Student: The target is an HNH endonuclease from Caudoviricetes: MTFNIIEFSNYEVTKGGIVYNRYHKPIRRKWVGNNIYTKIYDSDKKARTVRVDKLVYQTYVQNPPYNYELEHIDGNQANCKLENLKYISPKNKVK

The starting antibody Fv, numbered sequentially along each chain, is: VH: QVQLVQSGAEMKKPGASVKVSCKASGYTFTHSNIHWVRQAPGQGLEWMGWIAPYNGRTNYAQKFQDWVTMTRDTSINTAYMELRLRSDDTAVYYCARNDPDLDTNSLADWGQGTLVTVSS VL: DIQMTQSPSFLSASVGDRVTITCRASQGIGNSLAWYQQKPGKAPKLLIYAASNLQRGVPSRFGGSGSGTEFTLTISSLQPEDFATYYCQQVGDRVHTFGPGTKVEIK

Computed backbone of the complex, before any changes:
């Protein structure tokens, strides 16, 4: 099941962490630092580089907290599947 | 070229500890987990756990929870597995990593293995 | 923990034969399964990831199939260099589990 990203109606993201364009073609993902990002365009054609894990979480979790971090349950930061994402409040970060 | 180079063979007595190192090169160390897998002589493969070098988080198989410790030093791209030894812990210990370009946890690259022999 | 079984435990086959190895999981793991080849004295080598994807550098005579609880590794035309032990591994749970292995000997 896929859902449109609220600001990016030409795109869909799956629970599996795949972002599709309006032609249902997966778009490229890349490492930026220690997270996976994708480049998408908003309704004003402005480019946005966004974390894929945050896209997945925000799309499928109703009323997500404003300021939060995600844990990748299997430790694999490239695995942005929804079932691999766990909310962590900022004060509970492992450092 | 991805390489995982492990420290050399060890001979130990029961009750001692061993610390095996795994030095990574050819990729960004923080982008993959390091898994540890052992194999007793003539036996199958046994998954022990992983460490995420990005933040140091560990995940151990229940069997090893109380006597394995996995650590890493990101300044020298090296993972470590420390084990409190019993007489049945003789095995080859491997480190391995998942492919950071895939979202799978399959173990794409392996170290050469480290023989740890425990003799009474 | 998810238990993995393999069958057969051992097989002997001729060069050119089609070989099939089955792996079963005690509960569903989707496609979260890998296959490895291990030769004596060597580290395992990844053959198949995500149940059916051929790892880079692996000969095309190797193939994987299955999903859920039952998985198959096939060698379409066995070669002398395929003498090895083959392991499946589930990676769909917190604890990753290897199957017990299948030893393949060439006649």
């Amino acid at each position: 099941m896929t859902f449109n990203i609220i600001e990016f109606s030409n795109y869909e993201v799956t629970k599996g962490g795949i972002v599709y364009n309006r032609y249902h073609k997966p778009i490229r993902r890349k490492w930026v630092g220690n997270n996976i990002y994708t480049k998408i365009y908003d309704s004003d054609k402005k480019a946005r580089t966004v974390r894929v894990d945050k896209l997945v979480y925000q799309t499928y979790v109703q009323n997500p907290p404003y300021n939060y971090e995600l844990e990748h349950i299997d430790g694999n930061q490239a695995n942005c599947k929804l079932e691999n994402l766990k909310y962590i409040s900022p004060k509970n970060k492992v450092k | 070229q991805v390489q995982l180079v492990q420290s050399g063979a060890e001979m130990k007595k029961p009750g001692a500890s061993v610390k095996v190192s795994c030095k990574a090169s050819g990729y960004t160390f923080t982008h993959s987990n390091i898994h540890w897998v052992r194999q007793a002589p003539g036996q199958g493969l046994e998954w022990m756990g992983w460490i995420a070098p990005y933040n140091g988080r560990t995940n151990y198989a229940q069997k090893f929870q109380d006597w394995v410790t996995m650590t890493r030093d990101t300044s020298i791209n090296t993972a470590y597995m420390e084990l409190r030894l019993r007489s049945d812990d003789t095995a080859v210990y491997y480190c391995a990593r998942n492919d950071p370009d895939l979202d799978t946890n399959s173990l794409a690259d392996w170290g050469q293995g480290t023989l740890v022999t425990v003799s009474s | 923990d998810i238990q993995m079984t393999q069958s057969p435990s051992f097989l002997s086959a001729s060069v050119g034969d089609r070989v099939t190895i089955t792996c079963r999981a005690s509960q569903g793991i989707g496609n979260s399964l890998a296959w490895y080849q291990q030769k004596p004295g060597k580290a395992p080598k990844l053959l198949i990831y995500a149940a059916s994807n051929l790892q880079r550098g692996v000969p095309s005579r190797f193939g994987g199939s299955g999903s859920g609880t039952e998985f198959t590794l096939t060698i379409s035309s066995l070669q002398p260099e395929d003498f090895a032990t083959y392991y499946c591994q589930q990676v769909g749970d917190r604890v990753h589990t290897f199957g017990p292995g299948t030893k393949v000997e060439i006649k």

Tutor: All structures and effects here come from computation, not experiment.

Student: Is affinity likely to rise or fall with heavy asparagine 33 to threonine, arginine 57 to phenylalanine and aspartate 103 to glutamate?

Tutor: It is predicted to fall, so the starting design remains the incumbent. There, heavy Asn33 hydrogen-bonds to the backbone of target Asp74, while heavy Arg57 and Asp103 form salt bridges with target Glu71 and Lys81. Phenylalanine cannot supply arginine's charge, but the variant has no reliable pose, and blame cannot be assigned.

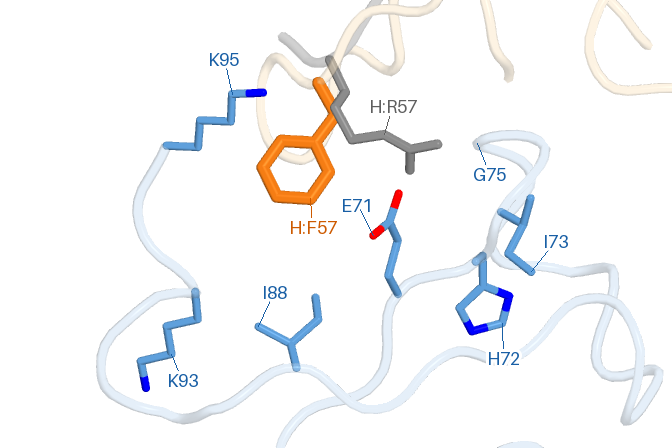
Heavy arginine 57 to phenylalanine near target Glu71, His72 and Ile73, with the old side chain gray, the new orange and the target blue. These views use one predicted model apiece and draw its polar contacts as dashes; the description keeps to bonds found in a majority of the models.

Student: Are heavy tyrosine 54 to phenylalanine, aspartate 103 to threonine and threonine 104 to isoleucine favourable?

Tutor: They are predicted to be neutral, and the incumbent stays. Heavy Phe54 rests against target Asn34 and Gln77 as tyrosine does, suggesting the hydroxyl is dispensable. Heavy Thr103 still meets target Asn79 but loses the salt bridge, and heavy Ile104 loses a backbone hydrogen bond to target Asn76. Neither bond appears essential here.

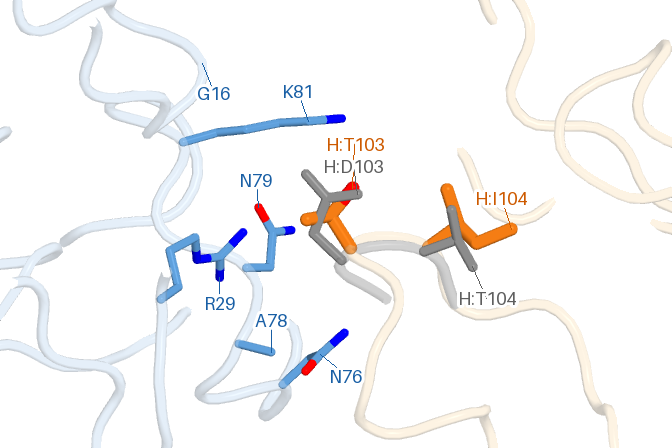
Heavy aspartate 103 to threonine and threonine 104 to isoleucine near target Asn76, Asn79 and Lys81.

Student: Do heavy histidine 31 to methionine, proline 100 to valine and leucine 102 to threonine disrupt association?

Tutor: Yes, severely, by prediction, with no dependable pose. In the incumbent, heavy His31 and Pro100 both lie against target Trp31, while heavy Leu102 only grazes the target. Disturbing the tryptophan's neighbours may be the cost.

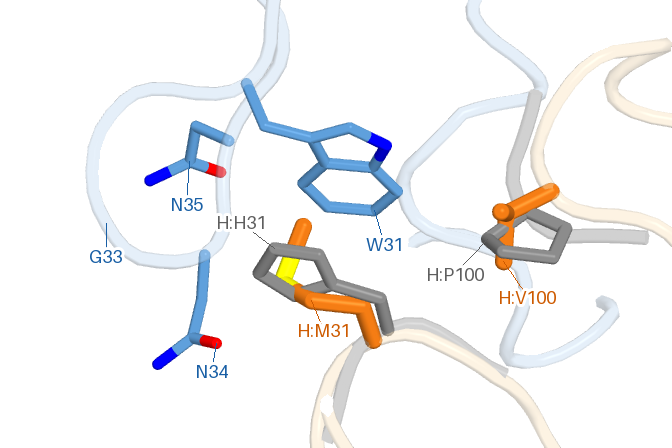
Heavy histidine 31 to methionine and proline 100 to valine, overlaid on the earlier pose near target Trp31 and Gly33.

Student: Would heavy tyrosine 54 to histidine, proline 100 to aspartate and aspartate 101 to glutamate gain or lose affinity?

Tutor: A gain is predicted, making this the incumbent. Heavy His54 preserves the ring contact with target Asn34 and Gln77. Heavy Asp100 keeps proline's backbone hydrogen bond to target Trp31 but loses its packing, and heavy 101 only brushes that tryptophan either way. These contacts do not explain the gain.

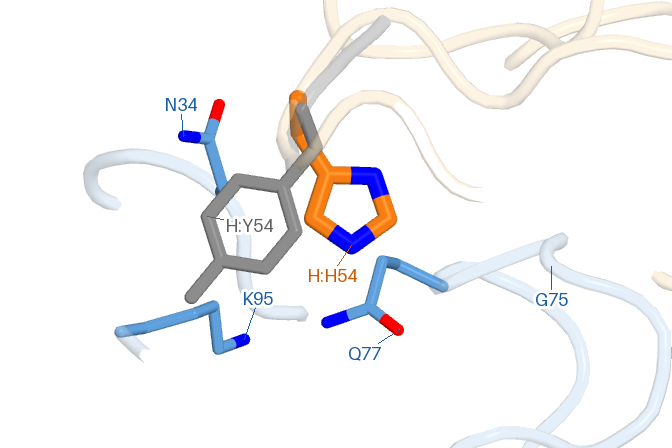
Heavy tyrosine 54 to histidine near target Asn34 and Gln77.

Student: Is it favourable to change heavy leucine 102 to isoleucine, aspartate 103 to serine and asparagine 105 to tyrosine?

Tutor: No, it is predicted to be strongly unfavourable, and the pose is uncertain. The incumbent's heavy Asn105, in CDR-H3, hydrogen-bonds to target Asp74 and Asn76. A bulky ring may not fit there, though the loss of heavy Asp103's charge and the change at 102 could contribute.

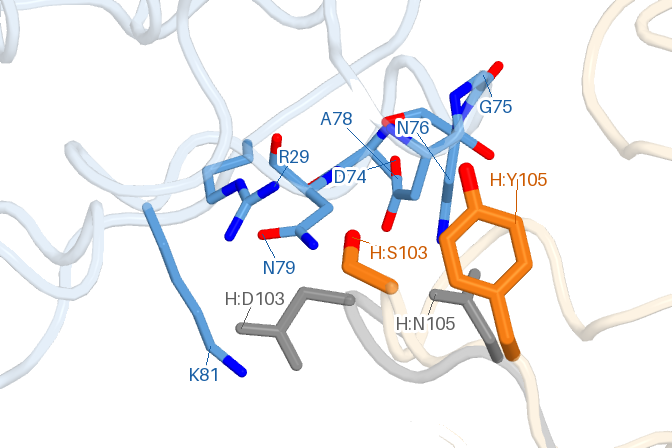
Heavy aspartate 103 to serine and asparagine 105 to tyrosine, overlaid on the earlier pose near target Asp74, Asn76 and Lys81.

Student: Does heavy asparagine 105 to aspartate alone disrupt association?

Tutor: Yes, heavy disruption is predicted, with no trustworthy pose. Aspartate has nearly asparagine's shape, but it replaces a hydrogen-bond donor with a negative charge beside target Asp74. The site probably needs the amide itself.

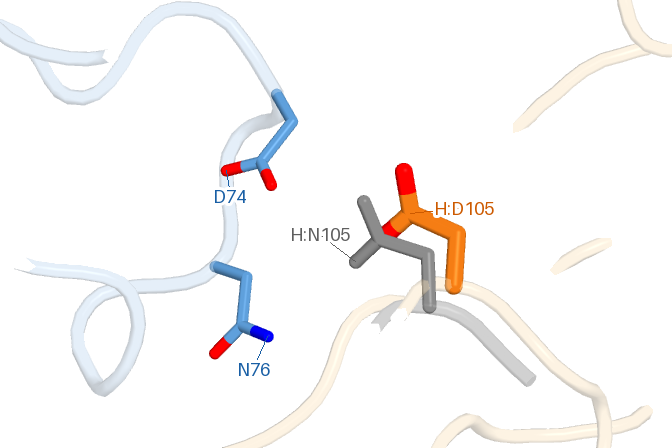
Heavy asparagine 105 to aspartate near target Asp74 and Asn76.

Student: Which way does affinity move with heavy arginine 57 to tyrosine?

Tutor: Down, in the prediction. From CDR-H2, arginine pairs with target Glu71 and hydrogen-bonds to the backbone of target His72 and Ile73. Tyrosine hardly reaches the glutamate, and heavy Asn105 also loses its bond to target Asn76. Arginine's charge and spread of donors seem well matched to this acidic side chain and exposed backbone.

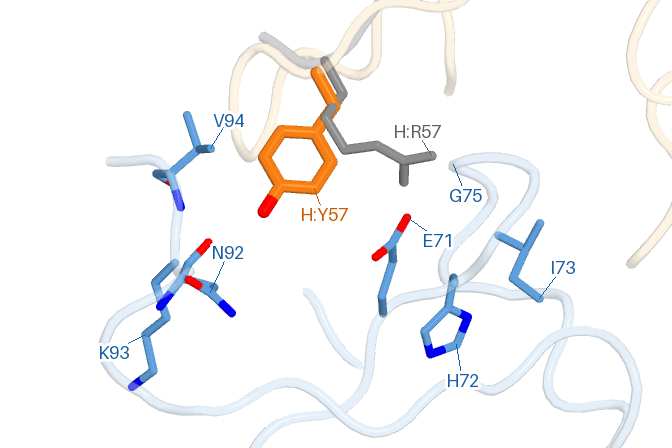
Heavy arginine 57 to tyrosine near target Glu71, His72 and Ile73.

Student: Are heavy threonine 30 to tyrosine, arginine 57 to tyrosine and aspartate 103 to asparagine favourable together?

Tutor: No, the prediction is very unfavourable and offers no credible pose. Besides the costly arginine replacement, this removes the side chains that hydrogen-bond to target Asn34, from heavy 30, and pair with target Lys81, from heavy 103. Either could deepen the loss.

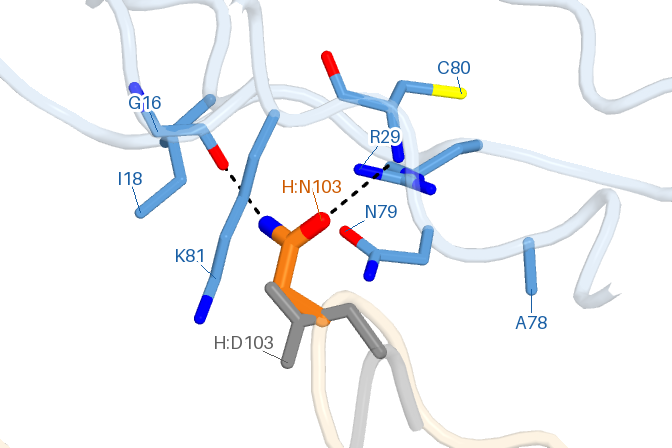
Heavy aspartate 103 to asparagine near target Asn79 and Lys81.

Student: Does heavy histidine 31 to tyrosine disrupt association?

Tutor: Yes, it is predicted to do so badly, leaving the pose unresolved. This CDR-H1 histidine sits against target Trp31 and hydrogen-bonds to the backbone of target Gly33. Tyrosine is longer and places its polar group differently, so an aromatic ring is apparently not enough.

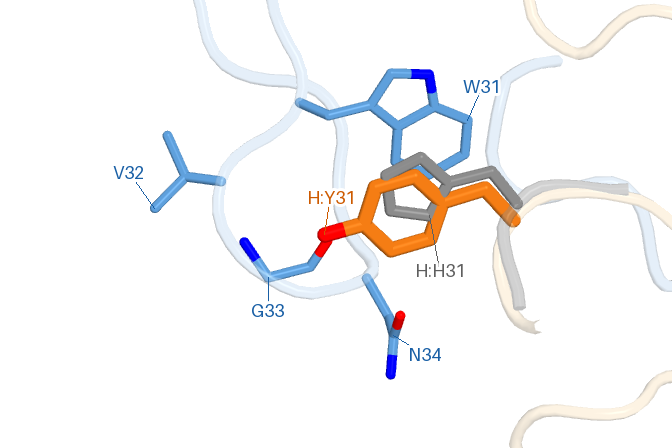
Heavy histidine 31 to tyrosine, overlaid on the earlier pose near target Trp31 and Gly33.

Student: Is heavy asparagine 98 to leucine likely to gain or lose affinity?

Tutor: It is predicted to gain, and becomes the incumbent. Asparagine scarcely meets target Asn76, whereas leucine settles against it. Heavy Ala52 also comes to rest on target Gly75, while heavy Asp103 leaves target Asn79. A closer fit around the target's Gly75–Asn76 loop may explain the gain.

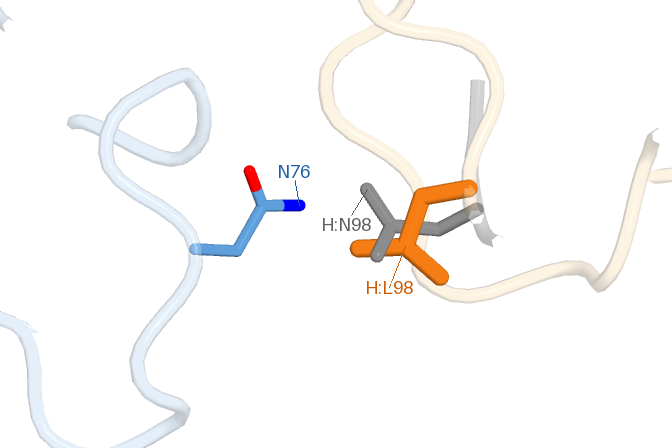
Heavy asparagine 98 to leucine near target Asn76.

Student: Would heavy histidine 31 to phenylalanine, arginine 57 to tyrosine and aspartate 103 to tyrosine be favourable?

Tutor: No, they are predicted to be highly unfavourable, without a reliable pose. Phenylalanine cannot make histidine's hydrogen bond to target Gly33, and the tyrosines cannot form salt bridges with target Glu71 and Lys81. The losses may compound.

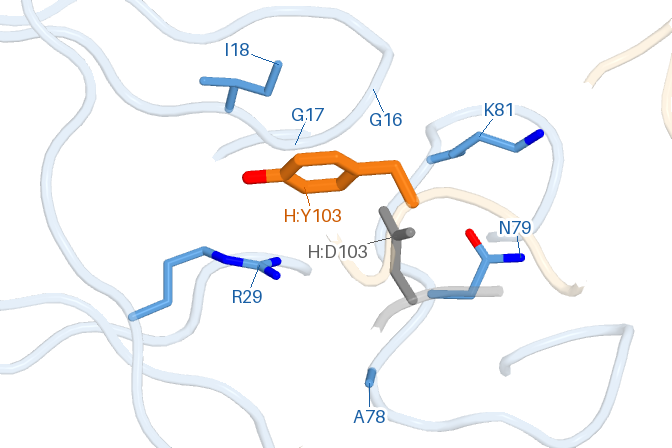
Heavy aspartate 103 to tyrosine near target Arg29, Asn79 and Lys81.

Student: Is association disrupted by heavy leucine 98 to isoleucine, threonine 104 to aspartate and asparagine 105 to leucine?

Tutor: Yes, greatly, according to the prediction, and no firm pose emerges. All these positions contact target Asn76 in the incumbent. Leucine at heavy 105 lacks the amide that also bonds to target Asp74, making it a suspect, though this trial does not isolate it.

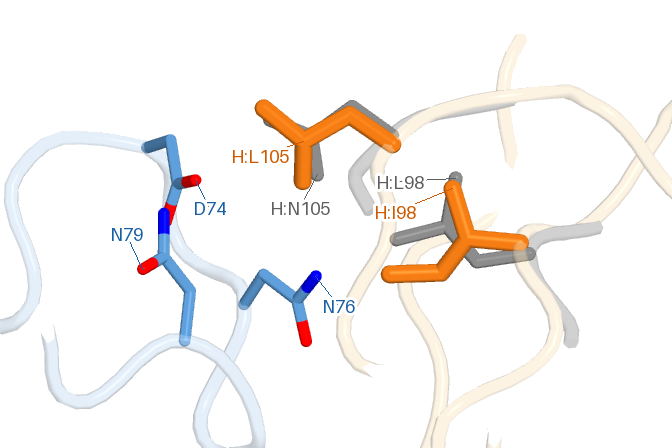
Heavy asparagine 105 to leucine and leucine 98 to isoleucine, overlaid on the earlier pose near target Asp74 and Asn76.

Student: What happens to affinity with heavy arginine 57 to proline, aspartate 103 to asparagine and threonine 104 to serine?

Tutor: A large loss is predicted, with the pose in doubt. Proline cannot reproduce arginine's bonds to target Glu71, His72 and Ile73, and may distort CDR-H2. Heavy 103 also loses its charge opposite target Lys81. Serine could in principle keep heavy 104's backbone bond to target Asn76.

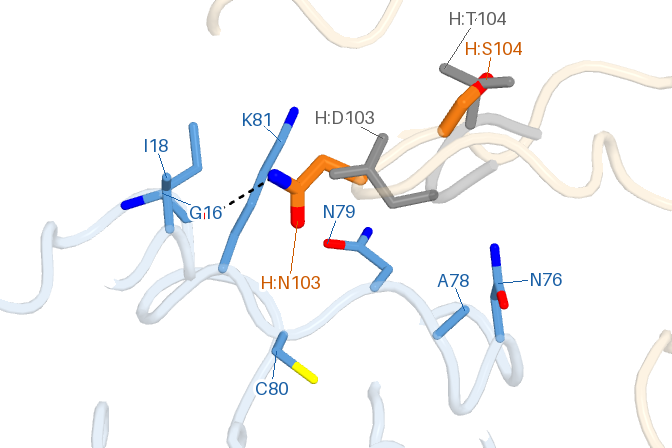
Heavy aspartate 103 to asparagine and threonine 104 to serine near target Asn76, Asn79 and Lys81.

Student: Are heavy asparagine 33 to aspartate, arginine 57 to lysine and aspartate 103 to glutamine favourable?

Tutor: No, they are predicted to be far worse, with no convincing pose. Aspartate at heavy 33 cannot donate asparagine's hydrogen bond to the backbone of target Asp74. Lysine keeps arginine's charge with less hydrogen-bonding reach, and glutamine gives up the salt bridge to target Lys81. Their effects cannot be separated.

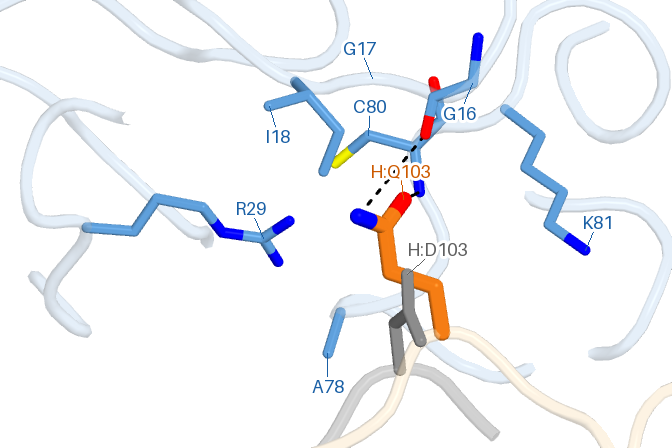
Heavy aspartate 103 to glutamine near target Gly16, Arg29, Cys80 and Lys81.

Student: Does heavy histidine 31 to arginine disrupt association?

Tutor: Yes, weaker association is predicted. Yet arginine retains histidine's contact with target Trp31 and its bond to the backbone of target Gly33, and heavy Asp103 newly meets target Ala78. The contacts do not account for the decline; perhaps the compact histidine fits with less strain.

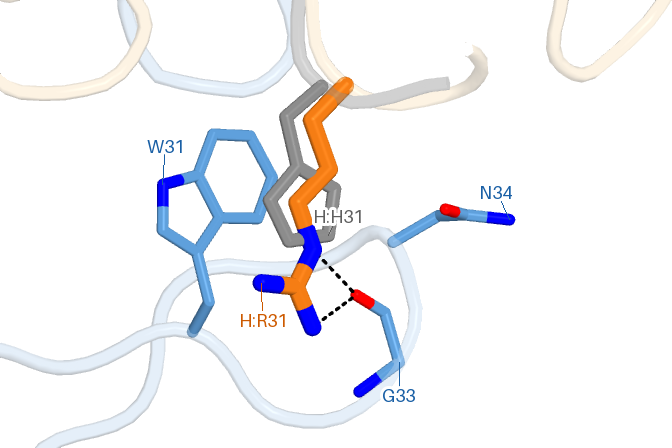
Heavy histidine 31 to arginine near target Trp31, Gly33 and Asn34.

Student: Do heavy leucine 98 to threonine, aspartate 100 to serine and aspartate 103 to glutamine gain or lose affinity?

Tutor: They are predicted to gain, giving a new incumbent. Heavy Gln103 trades the salt bridge for hydrogen bonds to the backbone of target Gly16 and Cys80, and lies against target Arg29 and Asn79. Its longer, neutral amide seems suited to reaching that backbone. Heavy Ser100 keeps the backbone bond to target Trp31 and restores packing there, and heavy Asn105 closes on target Asp74. These may outweigh heavy Thr98's much fainter contact with target Asn76, but the credit belongs to the set.

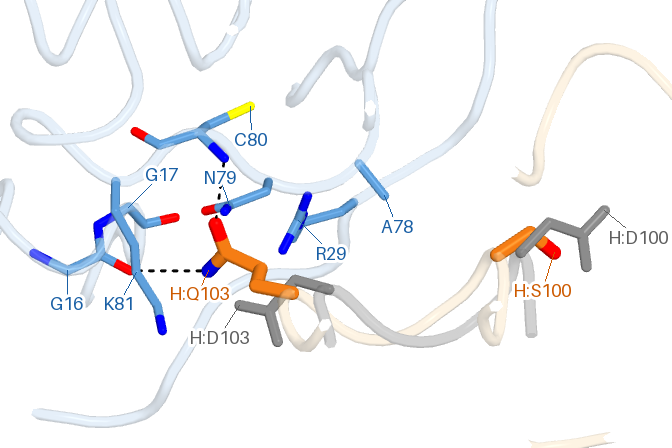
Heavy aspartate 103 to glutamine and aspartate 100 to serine, with target Gly16, Arg29, Asn79 and Cys80.

Student: Is heavy alanine 52 to leucine favourable?

Tutor: No, it is predicted to be sharply unfavourable, and no secure pose results. Alanine's methyl group lies against target Gly75. Glycine has no side chain, allowing a close approach that leucine probably obstructs.

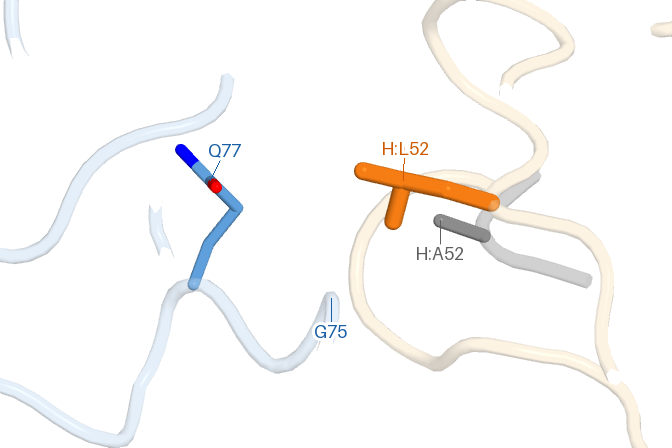
Heavy alanine 52 to leucine near target Gly75 and Gln77.

Student: Does heavy alanine 52 to glutamine disrupt association?

Tutor: Yes, a major disruption is predicted. Glutamine keeps the contact with target Gly75 and adds hydrogen bonds to its backbone and to target Gln77, so the contacts alone do not explain this. As with leucine, extra bulk may compromise the wider fit.

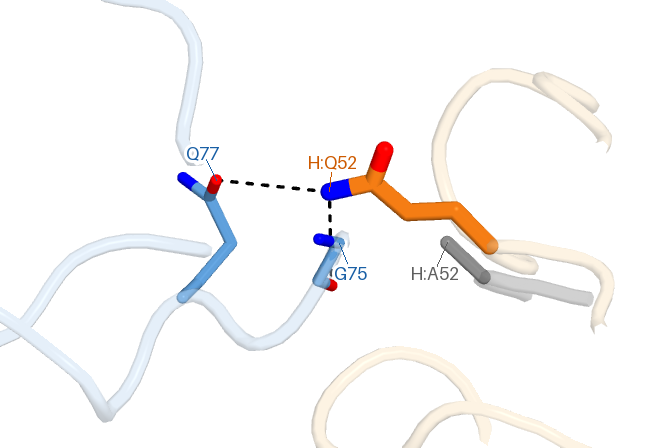
Heavy alanine 52 to glutamine near target Gly75 and Gln77.

Student: Which design is best overall?

Tutor: The one carrying heavy His54, Thr98, Ser100, Glu101 and Gln103, with the light chain unchanged. It is predicted to bind far better than the start, with a confidently modelled interface: VH: QVQLVQSGAEMKKPGASVKVSCKASGYTFTHSNIHWVRQAPGQGLEWMGWIAPHNGRTNYAQKFQDWVTMTRDTSINTAYMELRLRSDDTAVYYCARTDSELQTNSLADWGQGTLVTVSS VL: DIQMTQSPSFLSASVGDRVTITCRASQGIGNSLAWYQQKPGKAPKLLIYAASNLQRGVPSRFGGSGSGTEFTLTISSLQPEDFATYYCQQVGDRVHTFGPGTKVEIK

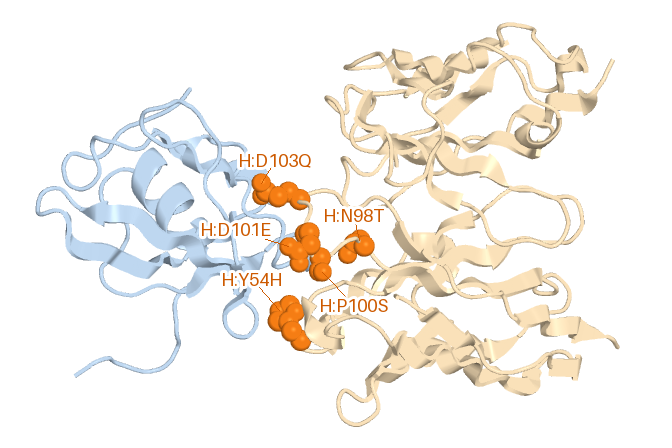
The final complex, with the target pale blue, the binder pale orange and side chains that differ from the start as orange spheres.

Student: What does this target want from a binder?

Tutor: The predictions favor a close, polar fit by the heavy chain around target residues 71 to 77. That means arginine at heavy 57 for target Glu71 and the neighbouring backbone, asparagine at heavy 105 for target Asp74 and Asn76, and a small alanine at heavy 52 against target Gly75. Nearby, histidine at heavy 31 suits target Trp31 and Gly33. Heavy Thr30, Asn33 and Trp50 also make contacts, but their individual importance is untested.

There is more freedom at heavy 54, 98, 100 and 103. The best combination has a ring at 54 against target Asn34 and Gln77, serine at 100 beside target Trp31, and glutamine at 103 reaching the target's backbone, with no need for the Lys81 salt bridge. The predictions argue against bulk at heavy 52, negative charge at heavy 105, and replacing heavy His31 or Arg57.